# Substitutions in a minibinder against a *Microbacterium* ketosteroid isomerase homolog

A leucine at the very end of the target chain lay beside a stretch of β-strands, and the starting design, a 73-residue helical minibinder, rested against both. The target was a ketosteroid isomerase homolog from *Microbacterium*. Every structure and binding outcome here came from computation rather than experiment.

Target sequence: MGGHGPSTAPNLSREARTMTSPHAKATAPDEIPELFREFVRAGDFEGLASLYENDAVLALPPGEQTAGNAAIAGVFKERFAGQPLSSGDGAVKTVLVSDDLALTSTRFADGRVTAEIARRQPDGSWRWVVDNPNL

Starting binder sequence: MSEKEKFLKIAKSVLELAKDYESSEDSNPIKEIDEKMAESGDDEVVIEIIVEFLSKYSPSVLILFKSLLRLRS

Predicted complex (target, then binder):
Amino acid sequence: MGGHGPSTAPNLSREARTMTSPHAKATAPDEIPELFREFVRAGDFEGLASLYENDAVLALPPGEQTAGNAAIAGVFKERFAGQPLSSGDGAVKTVLVSDDLALTSTRFADGRVTAEIARRQPDGSWRWVVDNPNL
Amino acid sequence: MSEKEKFLKIAKSVLELAKDYESSEDSNPIKEIDEKMAESGDDEVVIEIIVEFLSKYSPSVLILFKSLLRLRS
């Protein structure tokens, strides 16, 4: 949700997004899944790519891997083409931080489980280096 | 925290995730890992234990663990 010079973007205590400007960055590991959902809803696959490190790995297609944040965003662009984000947001169930690495995991109501490894960036933001969307 | 300690903490958390979501077996190798680290401090022995467990009981989590190994260096 952007706007004229992000005037419609609310604060952090509410949706203060600026979706026509530089992409919002995760300030904590468990914010990445929230931003992921926001970028998908907005159709912003450049923003989606920015949530992954350049050399990140996605465990898709099943039994295989996709490497590189641009390629990963392409996988999700194709996956969500004509199909909006359907499940509820899910609750991030596990956050463990060890220095500059974090493990996060989300369990959804349908029983699906995701797991990701994130790394803190030099600017203090967090990006995924590993994403397993169907544990 | 040293790089080795950081790695082991995350690796153990990956094993607990596998136990919570996919494993129905009672054999969880955390105790064996702790014993082997106390004996030798050799990461490669610990990695072998984890890979063997995940290969058998939680292949999806093995993919995550293999990616974690790449971050060790």
């Amino acid at each position: 949700m952007g706007g004229h010079g992000p005037s419609t973007a609310p604060n952090l205590s509410r949706e203060a997004r600026t979706m026509t400007s530089p992409h919002a960055k995760a300030t904590a590991p468990d914010e990445i899944p929230e931003l992921f959902r926001e970028f998908v809803r907005a159709g912003d696959f450049e923003g989606l790519a920015s949530l992954y490190e350049n050399d990140a790995v996605l465990a898709l297609p099943p039994g295989e891997q996709t490497a590189g944040n641009a390629a990963i965003a392409g996988v999700f662009k194709e996956r969500f083409a004509g199909q909006p984000l359907s499940s509820g947001d899910g609750a991030v169930k596990t956050v463990l931080v060890s220095d500059d690495l974090a493990l996060t995991s989300t369990r959804f109501a349908d029983g699906r489980v995701t797991a990701e490894i994130a790394r803190r960036q030099p600017d203090g933001s967090w990006r995924w280096v590993v994403d397993n969307p169907n544990l | 925290m040293s790089e080795k300690e950081k790695f082991l903490k995350i690796a153990k958390s990956v094993l607990e995730l596998a136990k919570d979501y996919e494993s129905s077996e009672d054999s969880n190798p955390i105790k064996e890992i702790d014993e082997k680290m106390a004996e030798s401090g050799d990461d490669e022995v610990v990695i072998e234990i984890i890979v063997e467990f995940l290969s058998k009981y939680s292949p999806s989590v093995l993919i995550l663990f293999k990616s974690l190994l790449r971050l060790r260096s």

The binder faced the target with helices 1 and 4. Below, residues numbered 93 or higher belong to the target, and all others to the binder. Each round modified the best design so far and was compared with it.

## Round 1

For Leu17Gln + Tyr21Leu + Ser60Thr, binding probably deteriorated. In helix 1, Leu17 had rested against target Leu103, Ser105 and Leu135, and Tyr21 against Val113. In helix 4, Ser60 had met Leu135 and made a backbone hydrogen bond with Asn132. The variant could not be placed reliably. A polar glutamine among leucines was a plausible cause, though untested alone.

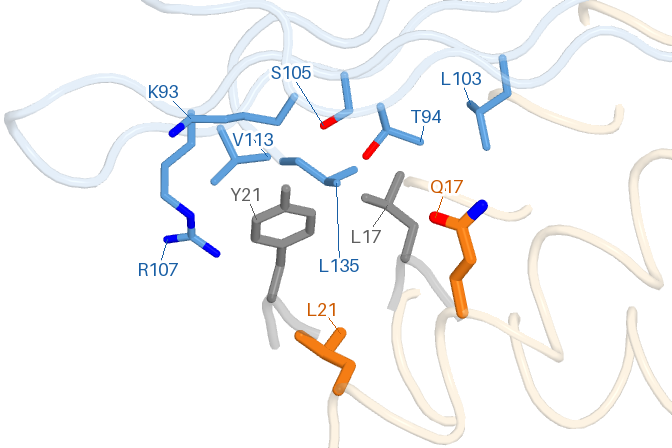
Leu17Gln + Tyr21Leu overlaid on the earlier pose near target Leu103, Ser105, Val113 and Leu135, with old side chains gray, new ones orange and target residues blue. Only one of the repeated predictions is pictured each time, with dashes for its possible hydrogen bonds; some don't hold up in repeat predictions, and the text doesn't count them.

## Round 2

We expected Asp20Glu + Val61Lys + Ser67Thr to bind more weakly than the starting design. Asp20 had only grazed target Arg107, while Val61 had leaned on Leu135 and Ser67 on Val130. No dependable binding geometry emerged. Lysine may have suited the nonpolar Leu135 poorly, since it brought a charge there.

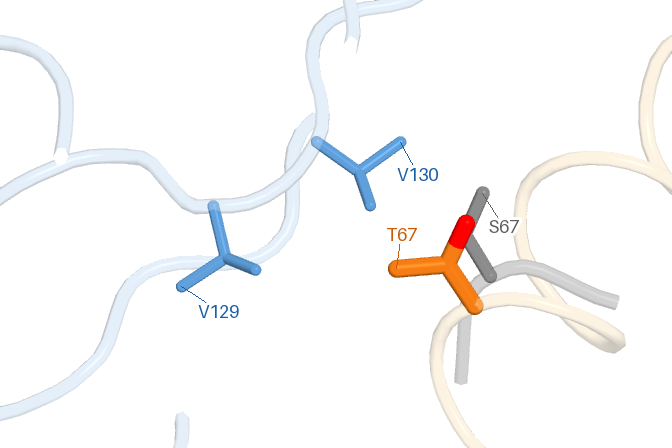
Ser67Thr with target Val129 and Val130.

## Round 3

Predicted affinity for Tyr21Pro stayed about the same. Proline gave up the tyrosine's contact with target Val113, and Leu17 lost Ser105, but Val14 reached Leu103 and Leu71 reached Leu101. The aromatic ring thus seemed dispensable, or its loss was offset. The starting design was kept.

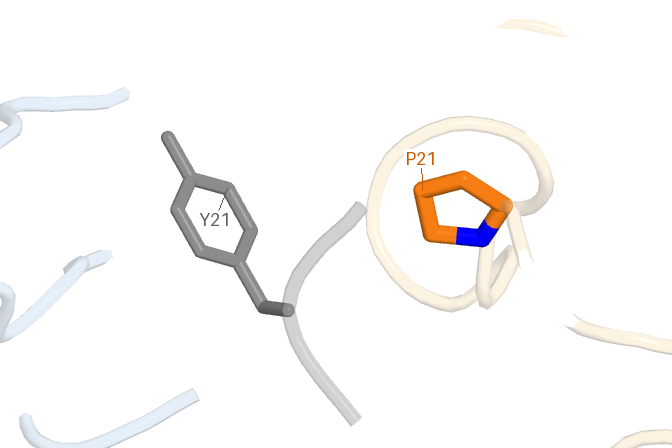
Tyr21Pro, with the old binder overlaid on the new pose and no target residue close enough to draw.

## Round 4

With Ile10Leu + Ser13Glu + Leu64Val, binding probably weakened. Ile10 had contacted target Leu101, Ser13 had brushed Leu96 and Leu103, and Leu64 had covered Ile117 and Val130. The variant's position was uncertain. A carboxylate beside leucines or a shorter side chain at 64 could each have hurt.

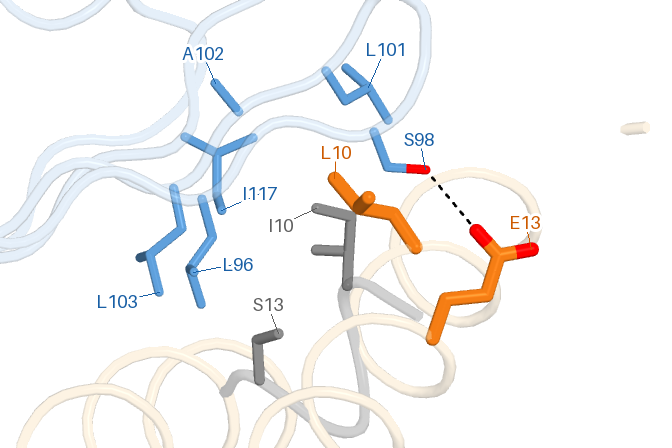
Ile10Leu + Ser13Glu with target Leu96, Ser98, Leu101 and Leu103.

## Round 5

Met1Leu + Lys6Arg + Leu68Ile was expected to bind less well than the starting design. Met1 had scarcely reached target Ser98. Lys6 had lain along Ser98, Asp99 and Leu101, forming salt bridges with Asp99 and Asp100, and Leu68 had met Ile117. Although each substitution preserved charge and polarity, no reliable complex was obtained, and the contacts did not show why.

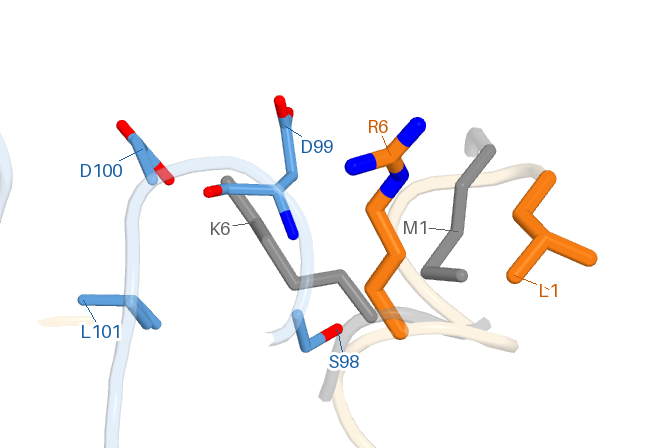
Lys6Arg + Met1Leu overlaid on the earlier pose, with target Ser98, Asp99, Asp100 and Leu101.

## Round 6

Predicted affinity for Leu17Trp rose sharply. Tryptophan retained the leucine's contacts with target Leu103, Ser105 and Leu135 and added Val95 and Ala115. Its broad indole ring apparently filled a patch where the small serine and alanine left room between larger hydrophobic side chains.

The binder also shifted. Leu68 and Leu71 gained Leu101, and Leu71 gained Ile117, while Ile10 left Leu101, Val61 left Leu135 and Leu64 left Val130. This variant became the best design so far.

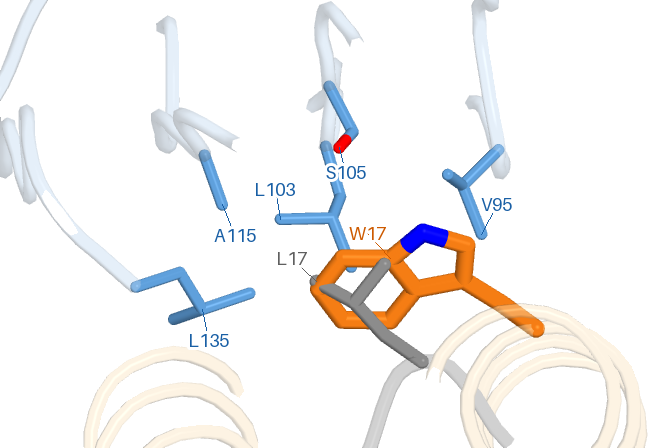
Leu17Trp with target Val95, Leu103, Ser105, Ala115 and Leu135.

## Round 7

For Tyr21Glu + Asp34Glu + Ser67Thr, binding probably improved. Tyr21 had contacted target Val113 and Leu135 and hydrogen-bonded to the Leu135 backbone. Glu21 kept Val113 and formed a salt bridge with Arg107. Thr67, with its extra methyl group, settled against Ile117, which serine had only skimmed, although Leu71 lost that residue. Position 34, in helix 2, had no lasting target contact before or after. The credit could not be divided, and all three substitutions were carried forward.

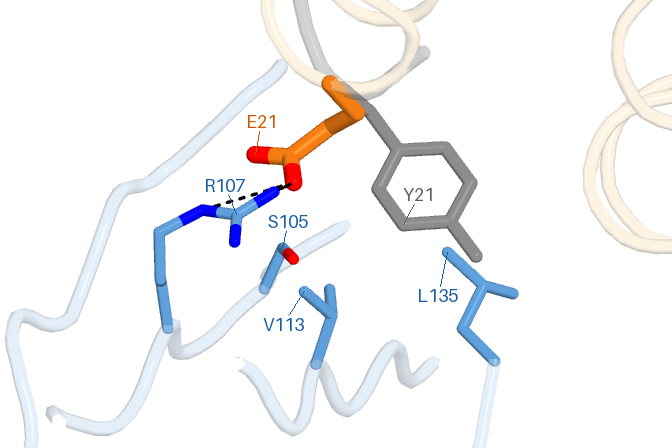
Tyr21Glu with target Ser105, Arg107, Val113 and Leu135.

## Round 8

We expected Ile63Val to bind on par with the best design so far. Neither side chain at this helix 4 position engaged the target. Elsewhere, Arg72 gained a hydrogen bond to target Ser98 and a salt bridge with Asp99, while Lys6 fitted less closely against Asp99. The substitution was not kept.

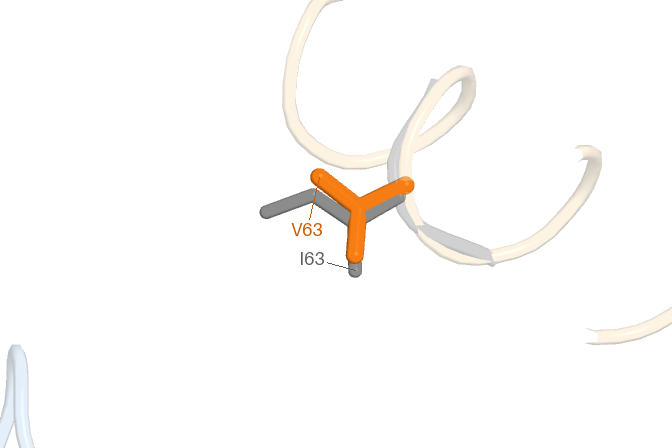
Ile63Val, with no target residue near enough to draw.

## Round 9

Predicted affinity for Glu21Ala was essentially unchanged. Alanine lost both the salt bridge with target Arg107 and the contact with Val113, and Arg72 again picked up Ser98 and Asp99. The Arg107 bridge therefore looked inessential, though the Arg72 contacts may have compensated. Glu21 stayed.

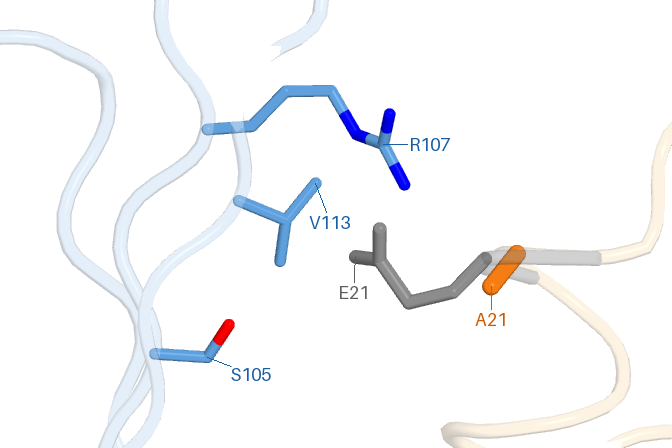
Glu21Ala with target Ser105, Arg107 and Val113.

## Round 10

With Trp17Ile + Asp20Glu + Arg72Phe, binding probably deteriorated greatly. Ile17 kept most of tryptophan's partners and made a backbone hydrogen bond with target Arg107, but no longer reached Ala115. Glu20 lacked Asp20's salt bridge with Lys93, and Phe72 spread over Leu96, Ser98 and Leu101. The binder moved, separating Glu21 from Arg107 and Thr67 from Ile117. Given round 6, removing the indole was the likeliest cause.

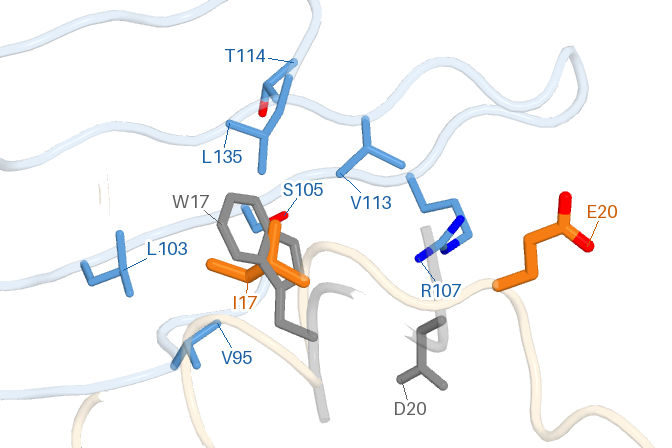
Trp17Ile + Asp20Glu, with the old binder overlaid on the new pose, near target Val95, Leu103, Ser105, Arg107 and Leu135.

## Round 11

Trp17Tyr + Leu64Met + Leu71Val was expected to bind far more weakly than the best design so far. These substitutions altered the Trp17 patch along with Leu64's contact with target Ile117 and Leu71's with Leu101, and no trustworthy placement remained. Tyrosine's smaller, hydroxyl-bearing ring may have been a poor stand-in for indole, but the two helix 4 changes could also have contributed.

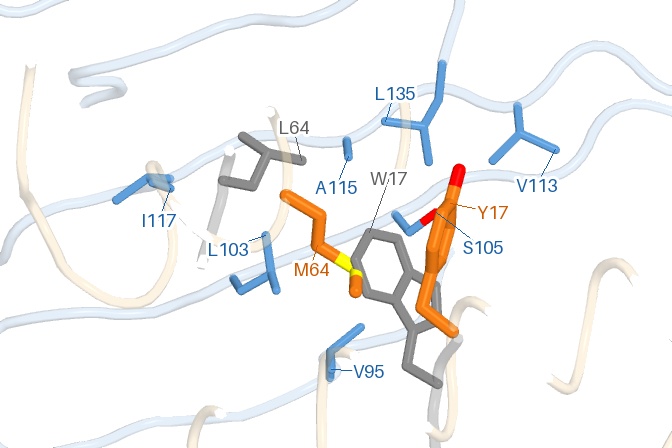
Trp17Tyr + Leu64Met overlaid on the earlier pose, with target Val95, Leu103, Ala115, Ile117 and Leu135.

## Round 12

Predicted affinity for Lys6Arg + Ser13Tyr + Val61Tyr fell steeply. Lys6 had paired with target Asp99, Ser13 had sat against Leu96, and Val61 had lain just within reach of Leu135. The variant found no convincing orientation. The bulky tyrosines may have crowded the interface, although Lys6Arg had also been part of the loss in round 5.

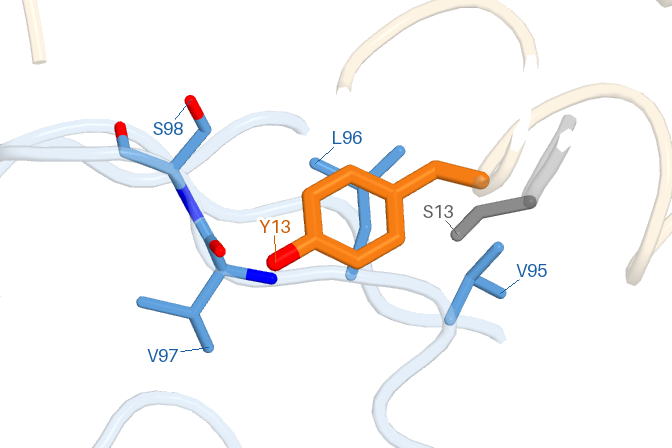
Ser13Tyr overlaid on the earlier pose, with target Val95, Leu96, Val97 and Ser98.

## Round 13

For Asp20Lys + Glu21Asp + Leu68Glu, binding probably worsened substantially. Asp20 and Glu21 had bridged to target Lys93 and Arg107, and Leu68 had nestled among Leu101, Leu103 and Ile117. The new complex was too uncertain to read. Lys20 could have repelled Lys93, and Glu68 would have had to bury a charge among hydrocarbon side chains.

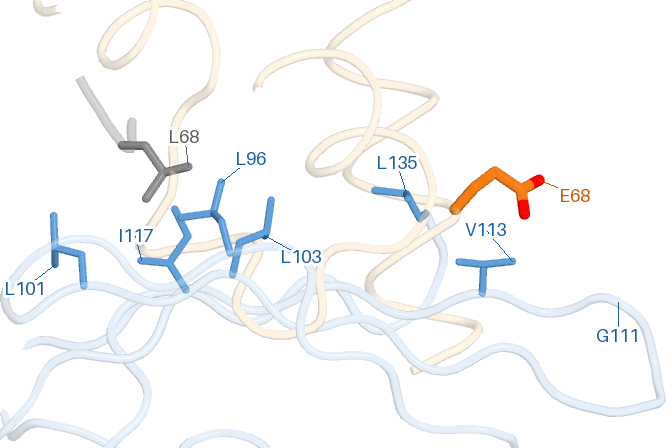
Leu68Glu overlaid on the earlier pose, with target Leu96, Leu101, Leu103 and Ile117.

## Round 14

We expected Glu21Leu + Asn28Glu + Ile63Val to bind more strongly than the best design so far. Leu21 gave up the salt bridge with target Arg107 but stayed against Val113, a natural partner for a nonpolar side chain. Positions 28 and 63 remained clear of the target. Leu71 regained Ile117, and Arg72 engaged Ser98 and Asp99.

Ile63Val alone had been neutral, and the same Arg72 contacts had brought no net gain in rounds 8 and 9. Leu21 was therefore a reasonable but unproven source of the improvement. All three substitutions were carried forward.

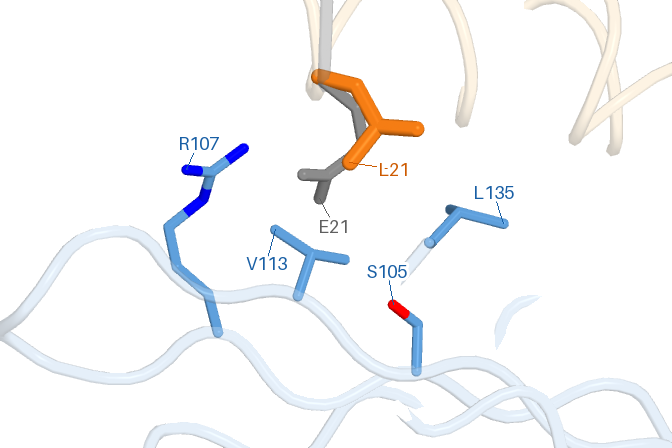
Glu21Leu with target Ser105, Arg107, Val113 and Leu135.

## Round 15

Predicted affinity for Ser40Ala held steady. This loop position made no lasting target contact as serine or alanine, so the hydroxyl presumably mattered little to the interface. Ser40 was retained.

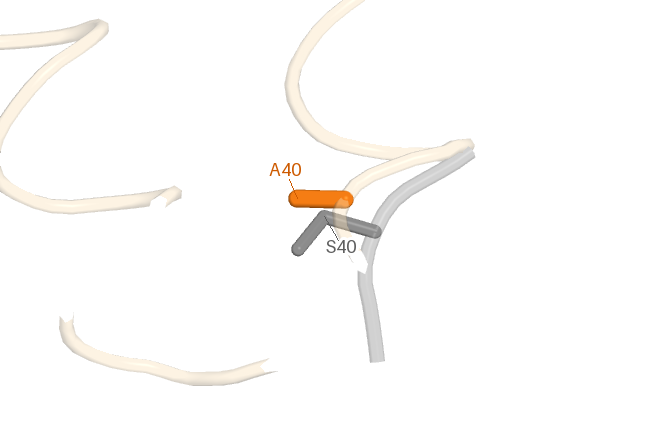
Ser40Ala, with no target residue within drawing range.

## Round 16

With Asp20Glu + Pro59Phe + Lys66Gln, binding probably persisted unchanged. Glu20 preserved the salt bridge with target Lys93, and positions 59 and 66 in helix 4 did not engage the target in either form. Either acid appeared to serve at 20, making Asp20Glu a less likely culprit in rounds 2 and 10. Nothing was adopted.

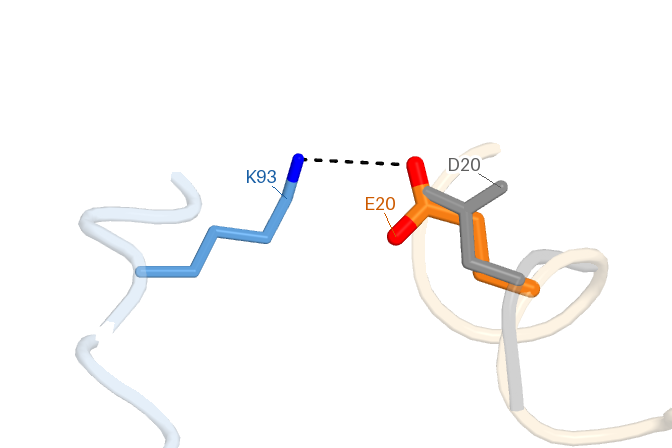
Asp20Glu with target Lys93.

## Round 17

Lys6His + Asp20Asn + Leu71Lys was expected to bind more weakly than the best design so far. His6 and Asn20 traded the salt bridges with target Asp99 and Lys93 for hydrogen bonds with Ser98 and Arg107, the latter through backbone. Lys71 abandoned Leu71's contacts with Leu101, Ile117 and Val129, plausibly because its charge favored water. Ser60 also lost Leu135, Leu68 lost Leu101, and Arg72 lost its bond to Ser98. No single cause could be isolated.

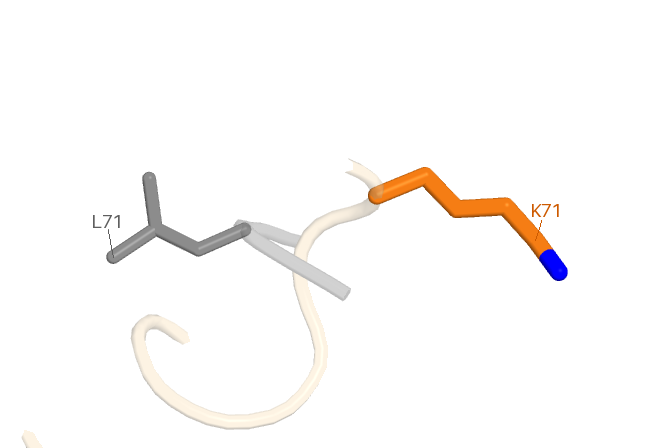
Leu71Lys, with the old binder overlaid on the new pose and no target residue close enough to draw.

## Round 18

Predicted affinity for Asp20His + Leu21Thr + Arg72Thr dropped markedly. His20 still touched target Lys93, but without a salt bridge. Thr21 left Val113 and made a backbone hydrogen bond with Arg107, while Thr72 met Leu101 in place of Ser98 and Asp99. Leu68 gained Val97, but Lys6 lost its Asp99 bridge, Ile10 left Ser98 and Ser13 left Leu96. Losing charge pairs at both ends of the interface may have loosened helix 1.

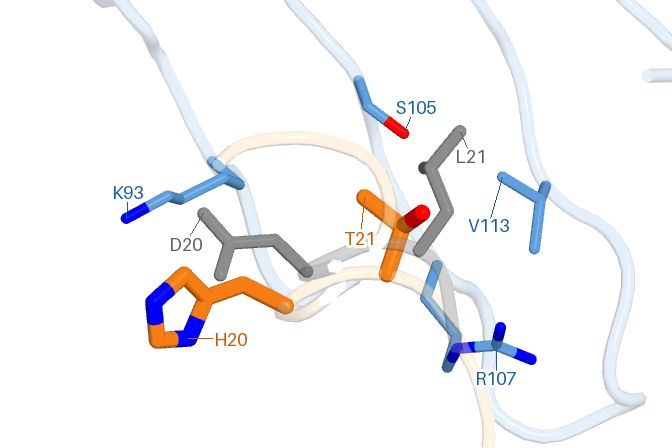
Leu21Thr + Asp20His, with the old binder overlaid on the new pose, near target Lys93, Ser105, Arg107 and Val113.

## Round 19

For Ser13Gly, binding probably remained much the same. Serine had rested against target Leu96, whereas glycine only brushed Val95 and Leu96, and Leu68 also lost Leu96. The serine side chain seemed to contribute little, and the substitution was not adopted.

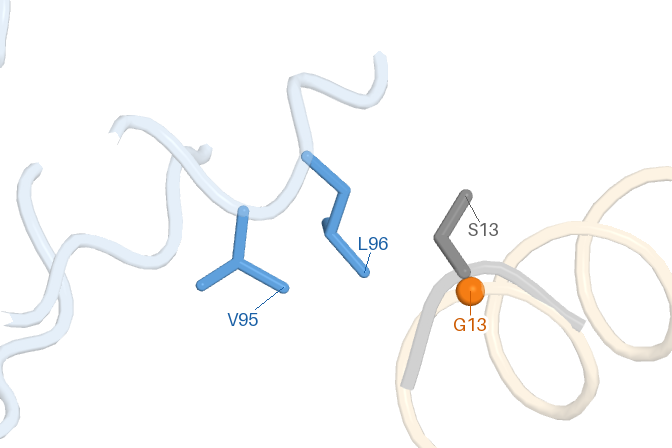
Ser13Gly with target Val95 and Leu96.

## The final design

The best design overall came from round 14 and carried Leu17Trp + Tyr21Leu + Asn28Glu + Asp34Glu + Ile63Val + Ser67Thr. It was predicted to bind far better than the starting design, and its interface was modelled with confidence.

Final binder sequence: MSEKEKFLKIAKSVLEWAKDLESSEDSEPIKEIEEKMAESGDDEVVIEIIVEFLSKYSPSVLVLFKTLLRLRS

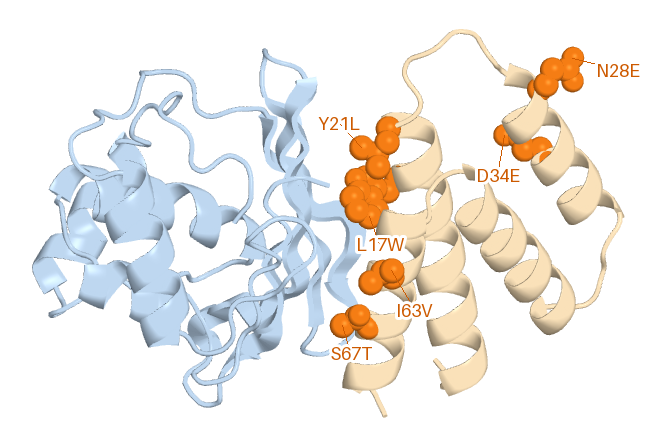
The final complex, with the target pale blue, the binder pale orange and side chains that differ from the start as orange spheres.

## What the target wanted

Above all, the predictions favored tryptophan at binder position 17, covering target Val95, Leu103, Ser105, Ala115 and Leu135 and, in the final model, hydrogen-bonding to Ser105. It was the only substitution to improve predicted binding on its own. In helix 4, they favored Leu64, Thr67, Leu68 and Leu71 gathered around target Ile117, with the last two also covering Leu101. Leucine suited position 21, beside Val113, although that position tolerated varied side chains.

Around this hydrophobic center, the favored designs had complementary charges: an acid at 20 for target Lys93, and Lys6 and Arg72 for Asp99. Binder Glu3 remained near the like-charged Asp99, and no round tested it.

The predictions argued against smaller side chains at 17, charges at 68 or 71, bulk or an acid at 13, and loss of the flanking salt bridges. These cautions came largely from combined substitutions, so they were less certain than the preference for Trp17.